# Reading a Nanobody Interface on Ribosomal Protein uL15

The surface covered here is a mostly greasy patch on the large ribosomal subunit protein uL15, from Bilateria. Small and branched nonpolar side chains line strands and a neighbouring loop, exposed backbone offers hydrogen-bonding partners, and basic residues sit at the edge.

Target sequence: MPSRLRKTRKLRGHVSHGHGRIGKHRKHPGGRGNAGGMHHHRINFDKYHPGYFGKVGMRHYHLKRNQSFCPTVNLDKLWTLVSEQTRVNAAKNKTGAAPIIDVVRSGYYKVLGKGKLPKQPVIVKAKFFSRRAEEKIKGVGGACVLVA

The binder is a nanobody, a single antibody domain that reaches its target mainly through three loops, CDR1 to CDR3. Residues are numbered sequentially along each chain.

Starting nanobody: QVQLQESGGGLVQAGGSLRLSCAASGNIDSILAEGWYRQAPGKERELVASIFTVGYIYYADSVKGRFTISRDNAKNTVYLQMNSLKPEDTAVYYCAAMDKNGDHGFINDESAYDYWGQGTQVTVSS

Folding the sequences together gives this model.
Amino acid sequence: MPSRLRKTRKLRGHVSHGHGRIGKHRKHPGGRGNAGGMHHHRINFDKYHPGYFGKVGMRHYHLKRNQSFCPTVNLDKLWTLVSEQTRVNAAKNKTGAAPIIDVVRSGYYKVLGKGKLPKQPVIVKAKFFSRRAEEKIKGVGGACVLVA
Amino acid sequence: QVQLQESGGGLVQAGGSLRLSCAASGNIDSILAEGWYRQAPGKERELVASIFTVGYIYYADSVKGRFTISRDNAKNTVYLQMNSLKPEDTAVYYCAAMDKNGDHGFINDESAYDYWGQGTQVTVSS
């Protein structure tokens, strides 16, 4: 490439410096806004805005914020919902009688399967159970009770 | 309102068998679990067995292998089959039921059971 000084020396004495009068900068030379994202700005959109184009997901007409409200609790936190005295009594229970834990009264709707349960039976009341949670609860000799 | 009616008590020799029945009537769709309590003279009531509508079954250690609890959903009746009876099984046996909307602690807490039958006497002679 010629040096910048040679290029500059060729422009001396020229009013437009090679930029012509018609070629002047205009307000919207590439279009307004995000125009041309599938055409002349495609390289920019594909490189820096992947996934910008295309419909994804279901439309939620009339969505209210409480329609998806479903507080969850995992199995490893399940016993934290009962008092320390109840937890101690369950561990010492000579009869093997299971406690009944109502997660809905504690503000949860769904029980998820993360974590381990102690090897003692528990009866859990919830609005929903994941498959993994149900399997683990039944695996310790407990039961899952659906509530409305 | 759930009403419970026991039947099948009586006198039996040690080693014998009895079958207790508990017929439920009224708002039976509200039942979470049904069970049998017993109270011997001078002793506290104890849960002998219970059966949950979801299929969970509990037995006290003192009756495991000898007693069997079952449910006939068509008749809304819970049975307690008592085999190999011993004199220490002598007690008044009560049918009890949990309401699904009640406040429950442990399955053997008396306060967990909202409805109670009148009791039926079981006497095991030596």
């Amino acid at each position: 490439m010629p040096s910048r000084l040679r290029k500059t020396r060729k422009l001396r004495g020229h009013v437009s410096h090679g930029h012509g009068r018609i070629g002047k900068h205009r307000k919207h030379p590439g279009g307004r806004g995000n125009a041309g994202g599938m055409h002349h700005h495609r390289i920019n959109f594909d490189k820096y805005h992947p996934g910008y184009f295309g419909k994804v997901g279901m439309r939620h007409y009339h969505l209210k914020r409480n329609q998806s409200f479903c507080p969850t609790v995992n199995l490893d936190k399940l016993w934290t919902l009962v008092s320390e005295q109840t937890r101690v009594n369950a561990a010492k229970n000579k009869t093997g009688a299971a406690p009944i834990i109502d997660v809905v009264r504690s503000g949860y709707y769904k029980v998820l399967g993360k974590g381990k349960l102690p090897k003692q039976p528990v009866i859990v009341k919830a609005k929903f159970f994941s498959r993994r949670a149900e399997e683990k609860i039944k695996g310790v000799g407990g039961a899952c009770v659906l509530v409305a | 309102q759930v009403q419970l009616q026991e039947s099948g008590g009586g006198l039996v020799q040690a080693g014998g068998s009895l079958r207790l029945s508990c017929a439920a009537s009224g708002n039976i769709d509200s039942i979470l679990a049904e069970g049998w309590y017993r109270q011997a003279p001078g002793k506290e009531r104890e849960l002998v067995a219970s059966i949950f509508t979801v299929g969970y079954i509990y037995y006290a250690d003192s009756v495991k292998g000898r007693f069997t609890i079952s449910r006939d959903n068509a008749k809304n009746t819970v049975y307690l089959q008592m085999n190999s009876l011993k004199p220490e099984d002598t007690a008044v046996y009560y049918c009890a039921a949990m309401d699904k909307n009640g406040d429950h602690g442990f399955i053997n807490d008396e306060s967990a059971y909202d409805y109670w039958g009148q009791g039926t006497q079981v006497t095991v002679s030596s």

In the starting model, nanobody Leu32 (CDR1) and Val54 (CDR2) rested on target Val145, while Phe52 and Tyr56 (CDR2) covered target Ile123. CDR3 did most of the remaining work, running past target Ile100, Ala97, Ala98 and Lys125. All structures and binding effects described here are computed, not measured, and may be mistaken. Each variant is compared with the parent sequence, meaning the best design so far.

## 1. Ile107→Trp

Ile107 sits in CDR3. Its side chain lay against target Ala97 and Ile100, and its backbone paired with the backbone of target Ala98. The mutation put a large aromatic ring in place of a mid-sized aliphatic chain.

Predicted affinity decreased sharply, and the parent sequence stayed as it was. The model did not settle on a reliable placement for Trp107, so no new contacts can be read. The likely reason is size: the bulky ring may not fit a space that held isoleucine.

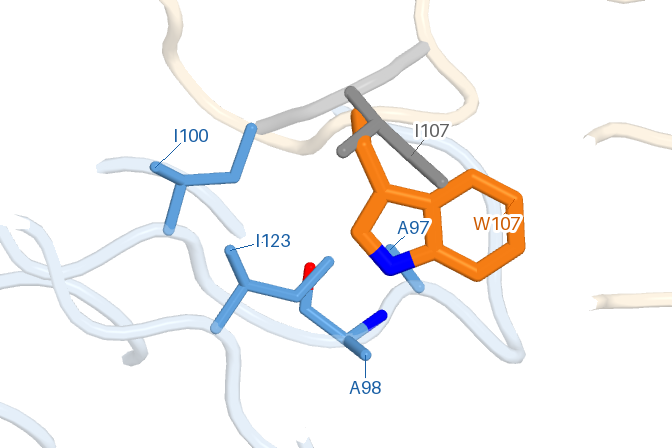
Ile107→Trp in close-up, with the old side chain in gray, the new one in orange, and target Ala97, Ala98, Ile100 and Ile123 in blue. Each close-up shows one of several predicted models, with close polar atoms joined by dashes; a bond that most other predictions lack is treated as absent in the text.

## 2. Tyr58→Ile

Tyr58, in CDR2, touched target Ala97, and its side chain hydrogen-bonded to the backbone of target Thr95. Isoleucine is nonpolar and has neither the ring nor the hydroxyl.

The variant was predicted to strongly destabilize the complex, and tyrosine was retained. Again the modelled position was too uncertain to interpret. Losing the flat aromatic surface, the hydroxyl or both could be responsible; this variant alone cannot separate them.

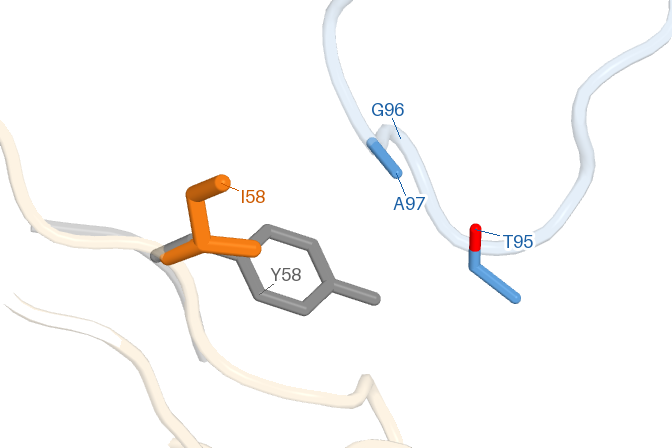
Tyr58→Ile, laid onto the earlier design's pose, near target Thr95, Gly96 and Ala97.

## 3. Tyr59→Leu

Next door in CDR2, Tyr59 made no steady contact with the target. The mutation exchanged its polar-edged ring for a smaller aliphatic chain.

The computed effect on binding was roughly neutral, so the parent sequence was unchanged. Leu59 made no steady contact either, which probably explains why the swap mattered so little.

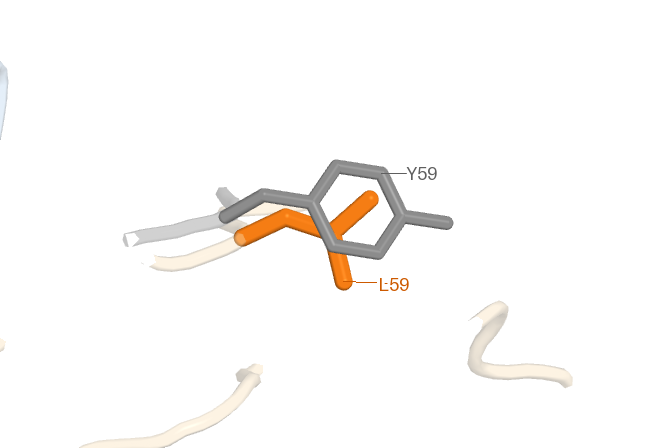
Tyr59→Leu, with no target residue close enough to be drawn.

## 4. Ile107→Val

This variant returned to Ile107, which touched target Ala97 and Ile100 and paired through its backbone with Ala98. Valine keeps the branched, nonpolar character but is one carbon shorter.

The variant outperformed its parent in silico, and Val107 was carried forward. The backbone pairing with Ala98 remained, and the side chain now met Ala98 and Ile100. In CDR2, Val54 gained contact with target Ala143, and the Tyr56 side chain gained a hydrogen bond to the backbone of Ala98. A slimmer side chain may have let the surrounding loops settle closer.

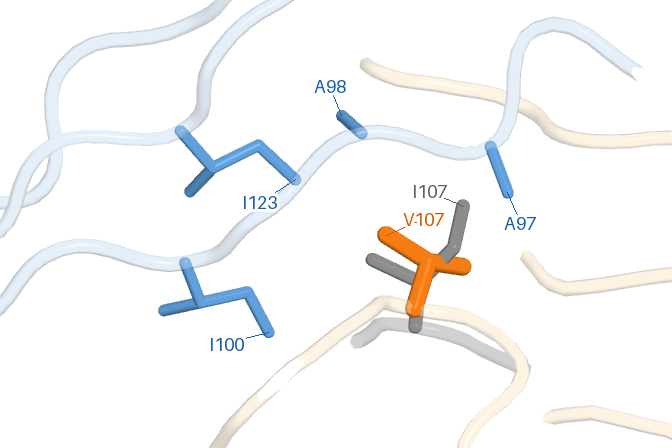
Ile107→Val beside target Ala97, Ala98, Ile100 and Ile123.

## 5. Leu32→Gln and Tyr56→Leu

Two mutations came together. Leu32, in CDR1, rested on target Val145 and became a polar glutamine. Tyr56, in CDR2, touched target Ala98 and Ile123 and hydrogen-bonded through its side chain to the backbones of Gly96 and Ala98; it became leucine, which cannot form such bonds.

Together they were computed to be strongly unfavorable, and neither was kept. The model gave no dependable placement for either new residue. A polar group facing Val145 and the lost tyrosine bonds are both plausible causes, but the pair cannot be untangled here.

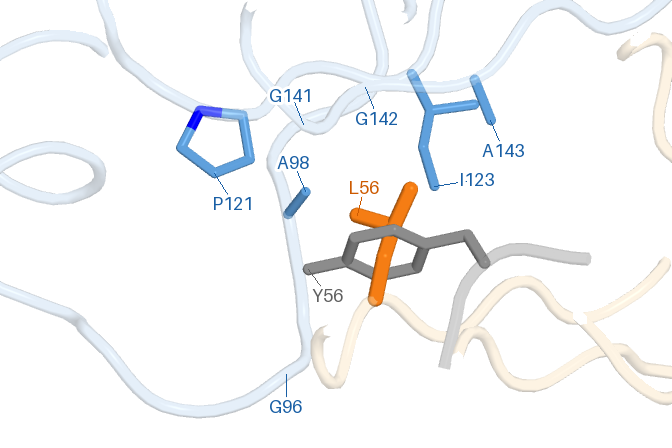
Tyr56→Leu near target Gly96, Ala98, Pro121, Ile123, Gly141, Gly142 and Ala143.

## 6. Leu32→Phe

Leu32 was changed again, this time alone and to another nonpolar residue. Its parent contact was target Val145; phenylalanine offered a larger, aromatic surface.

The modelled interaction became weaker, and leucine stayed. Phe32 still touched Val145 and even added Ile100, so the contact list does not explain the loss. The ring's extra bulk may have carried a cost that the added contact did not repay.

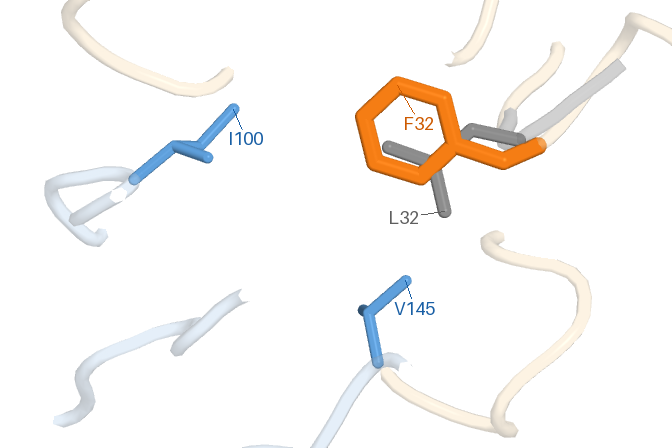
Leu32→Phe with target Ile100 and Val145.

## 7. Val107→Leu

Val107, now part of the parent sequence, touched target Ala98 and Ile100 and paired with the Ala98 backbone. Leucine is nonpolar too, but longer.

The variant underperformed in silico, so valine remained. Leu107 kept the backbone pairing but met Ala97 and Ala98 instead of Ile100. Tyr56 lost its side-chain hydrogen bond to the Ala98 backbone, and Val54 lost Ala143. As with tryptophan, the larger side chain seemed to suit this spot poorly.

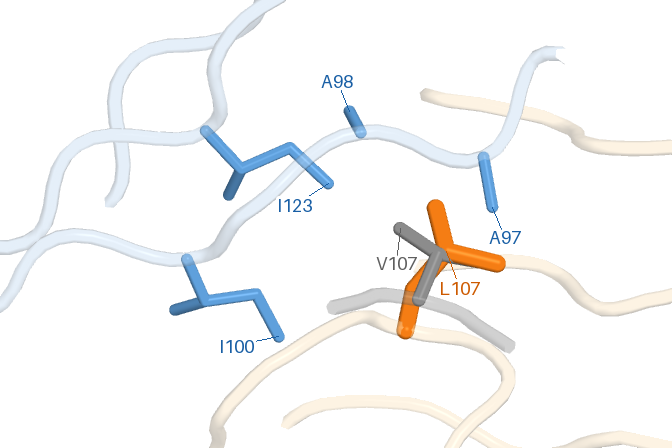
Val107→Leu beside target Ala97, Ala98, Ile100 and Ile123.

## 8. Phe106→Gln and Asn108→Phe

This variant altered two CDR3 positions. Phe106 covered target Thr86, Asn89, Ala90, Ala98 and Pro99, and became polar glutamine. Asn108 touched target Ala97 and became a bulky phenylalanine.

The combination was predicted to cost a great deal of affinity, and both mutations were dropped. No trustworthy arrangement emerged for the new side chains. The bulk at 108, the change at 106 or their combination could be at fault.

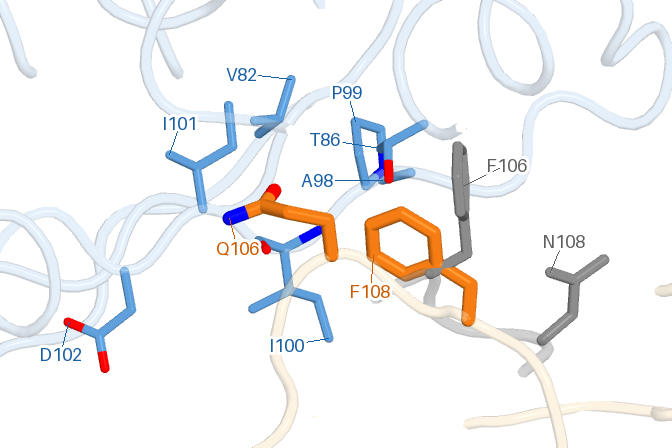
Phe106→Gln and Asn108→Phe, laid onto the earlier design's pose, near target Val82, Thr86, Ala98, Pro99, Ile100, Ile101 and Asp102.

## 9. Lys100→Arg

Lys100, in CDR3, met the target through its backbone, which hydrogen-bonded to target Lys125. Arginine kept the positive charge but changed the side chain's shape.

The variant was computed to bind about as well as its parent, and lysine was retained. The bond to Lys125 persisted, as might be expected when the contact belongs to the backbone and the charge is unchanged.

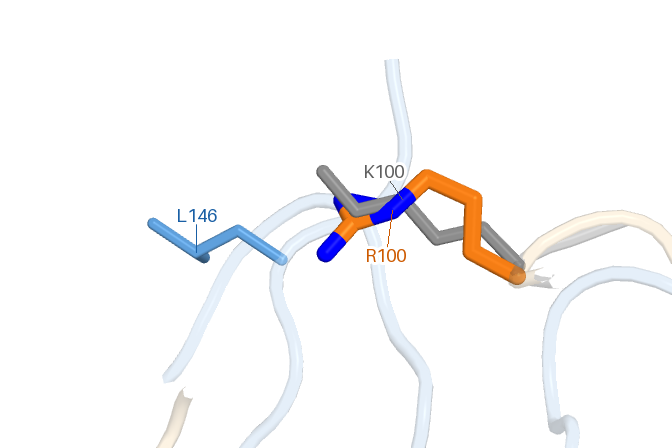
Lys100→Arg with target Leu146.

## 10. Phe106→Trp

Phe106 still lay across target Thr86, Asn89, Ala90, Ala98 and Pro99. Tryptophan is a larger aromatic residue.

Predicted affinity was essentially unchanged, and phenylalanine stayed. Trp106 kept all those contacts and added Ala97, but Val107 lost its contact with Ile100. The gain and the loss may have offset each other.

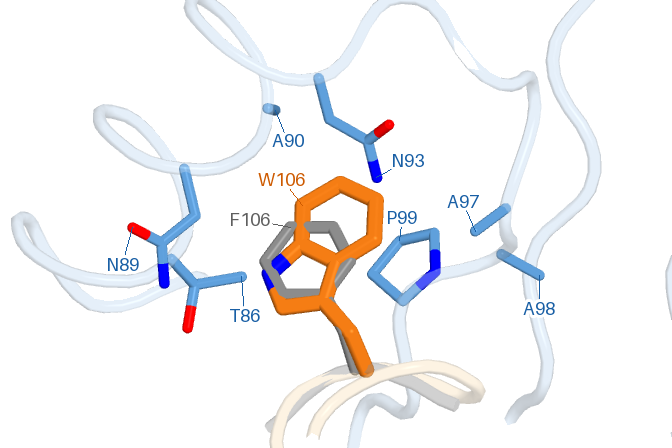
Phe106→Trp among target Thr86, Asn89, Ala90, Asn93, Ala97, Ala98 and Pro99.

## 11. Tyr58→Phe

In the current parent model Tyr58 touched target Ala97, without the hydrogen bond seen at the start. Phenylalanine keeps the ring and removes only the hydroxyl.

The result was level with the parent in silico, and tyrosine remained. Phe58 touched Thr95, Gly96 and Ala97, while Phe106 lost Ala98. Set beside the isoleucine variant, this suggests that the ring matters more here than the hydroxyl.

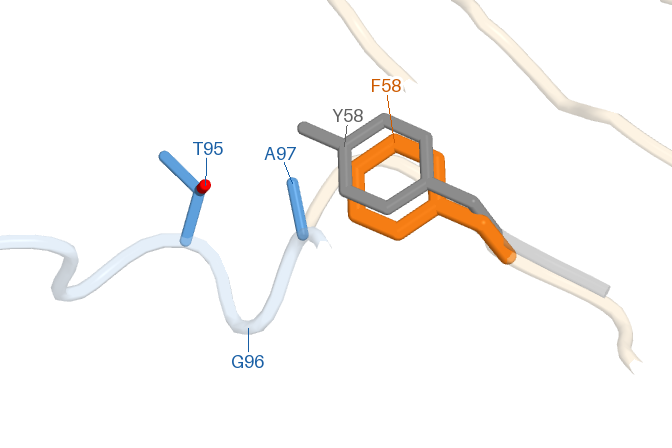
Tyr58→Phe with target Thr95, Gly96 and Ala97.

## 12. Lys100→Leu and Asp103→Ala

Two CDR3 mutations were paired. Lys100 hydrogen-bonded through its backbone to target Lys125, and Asp103 had only a marginal contact with target Arg105. Both charged side chains gave way to nonpolar ones.

The pair was predicted to stabilize the complex, and both mutations entered the parent sequence. Leu100 kept the backbone bond and reached target Val147; Ala103 touched Ile100 and formed its own backbone bond to Lys125. Phe52 and His104 lost Ile100, and Asn101 lost a backbone bond to Arg105. Nonpolar side chains may suit this greasy stretch better, though the credit cannot be divided.

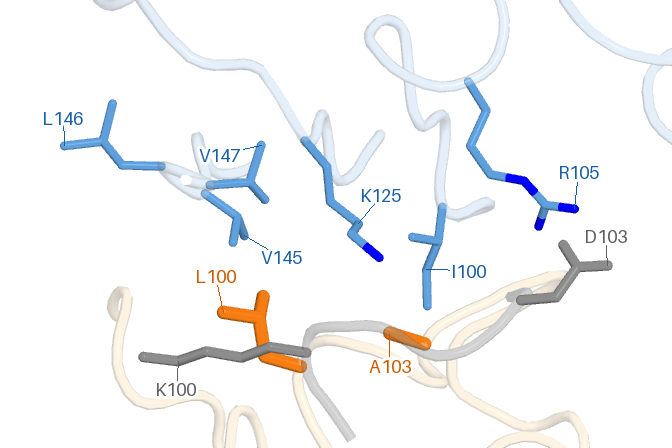
Lys100→Leu and Asp103→Ala near target Ile100, Arg105, Lys125, Val145, Leu146 and Val147.

## 13. Asn101→His

Asn101, between those two positions, only grazed target Lys125. Histidine brought a larger ring.

Computed binding held steady, and asparagine was kept. His101 had the same slight contact with Lys125, so there was little for the mutation to improve or disturb.

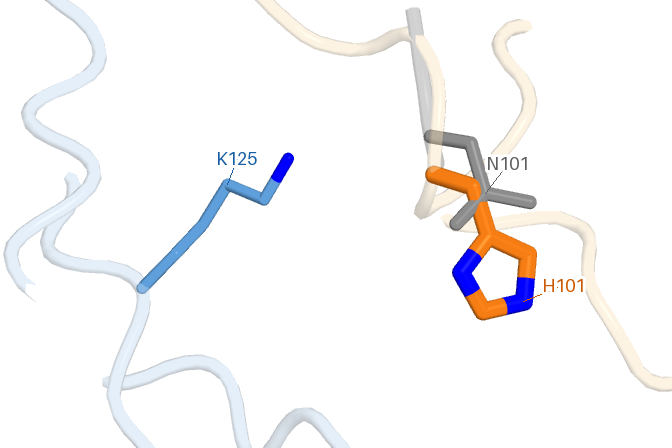
Asn101→His with target Lys125.

## 14. Asn108→Gln

Asn108 touched target Ala97. Glutamine carries the same amide on a chain one carbon longer.

The variant was predicted to bind less well, and asparagine stayed. Gln108 still met Ala97, but neighbouring Val107 lost both Ala97 and Ile100. The extra length may have pushed the loop slightly out of place.

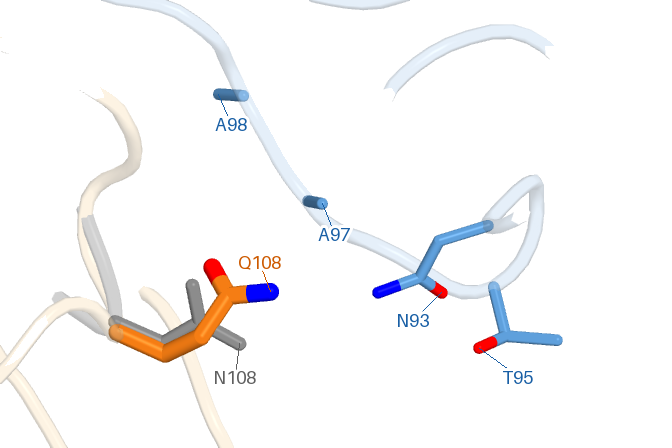
Asn108→Gln near target Asn93, Thr95, Ala97 and Ala98.

## 15. Val54→Ile

Val54, in CDR2, rested on target Ala143 and Val145. Isoleucine added one carbon to a similar nonpolar side chain.

The mutation was computed to be unfavorable, and valine was retained. Ile54 touched the same two residues, so the contacts do not account for the drop; a tight fit that leaves no room for the added carbon is one possibility.

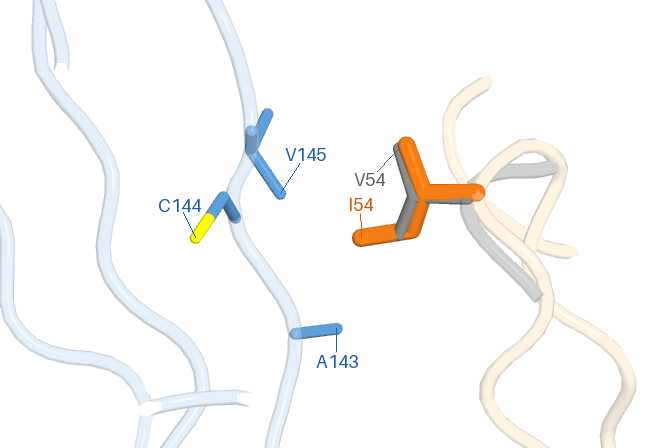
Val54→Ile beside target Ala143, Cys144 and Val145.

## 16. Gly105→Tyr

Gly105, in CDR3, has no side chain, and its backbone paired with the backbone of target Ile100. Tyrosine introduced a large aromatic group.

The modelled interaction weakened severely, and glycine remained. The pairing with Ile100 survived, and Phe52 regained contact with that residue, but Ala103 lost both Ile100 and its backbone bond to Lys125. The bulk probably disturbed the loop around it.

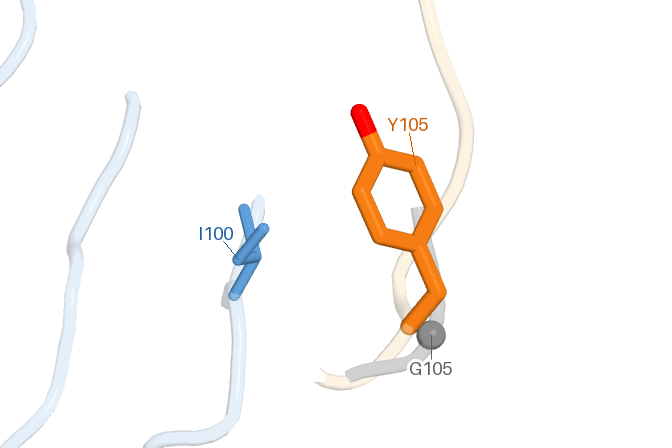
Gly105→Tyr with target Ile100.

## 17. Phe106→Asp

Phe106 now covered target Thr86, Asn89, Ala90 and Pro99. Aspartate replaced that broad ring with a small, negatively charged side chain.

Predicted affinity increased, and Asp106 joined the parent sequence. It had only slight contact with Thr86 and Asn89, and Val107 lost its backbone pairing with Ala98. Elsewhere, side-chain hydrogen bonds appeared from His104 to the Asp102 backbone and from Tyr58 to the Thr95 backbone. These may compensate for the lost surface, but the contacts do not fully explain the result.

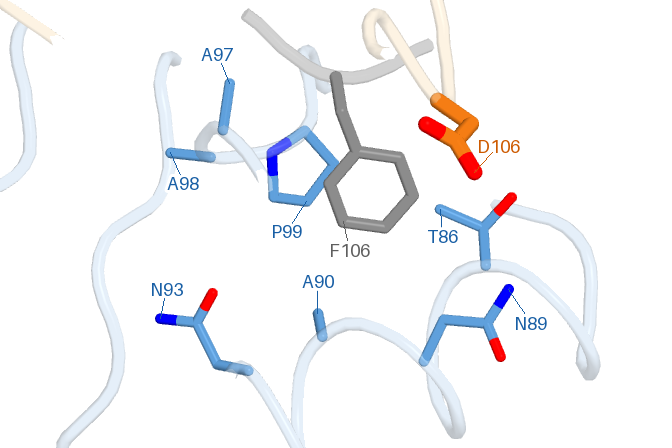
Phe106→Asp near target Thr86, Asn89, Ala90, Asn93, Ala97, Ala98 and Pro99.

## The final design

The best design overall carried Ile107→Val, Lys100→Leu, Asp103→Ala and Phe106→Asp. It was predicted to bind much better than the starting nanobody, with moderate confidence in the modelled interface.

Final sequence: QVQLQESGGGLVQAGGSLRLSCAASGNIDSILAEGWYRQAPGKERELVASIFTVGYIYYADSVKGRFTISRDNAKNTVYLQMNSLKPEDTAVYYCAAMDLNGAHGDVNDESAYDYWGQGTQVTVSS

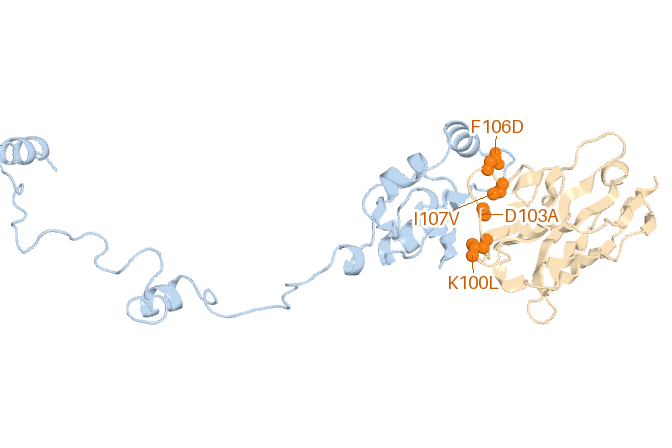
The whole final complex, with the target in pale blue, the nanobody in pale orange, and the side chains that differ from the start as orange spheres.

## What this target wants from a binder

The predictions favor compact nonpolar side chains against the greasy patch. Leucine at 32 and valine at 54, both touching target Val145, were favored over slightly larger replacements. At 107, beside target Ala97 and Ile100, valine was preferred to isoleucine, leucine and tryptophan.

Position 58 favors an aromatic ring near Thr95 to Ala97: tyrosine and phenylalanine scored alike, while isoleucine fared badly. Tyr56 offers both nonpolar contact and side-chain hydrogen bonds, but its replacement was tested only alongside a change at 32.

In CDR3, the predictions favor glycine at 105 and asparagine at 108. Leucine at 100 with alanine at 103 was favorable as a pair, with the share of each unknown. Position 106 accepted tryptophan and favored aspartate, so losing broad contact there need not be harmful; glutamine was tried only with a second mutation. Positions 59 and 101 seem tolerant of the single changes tested.

The main things to avoid are added bulk at 105 and 107, and the loss of the ring at 58.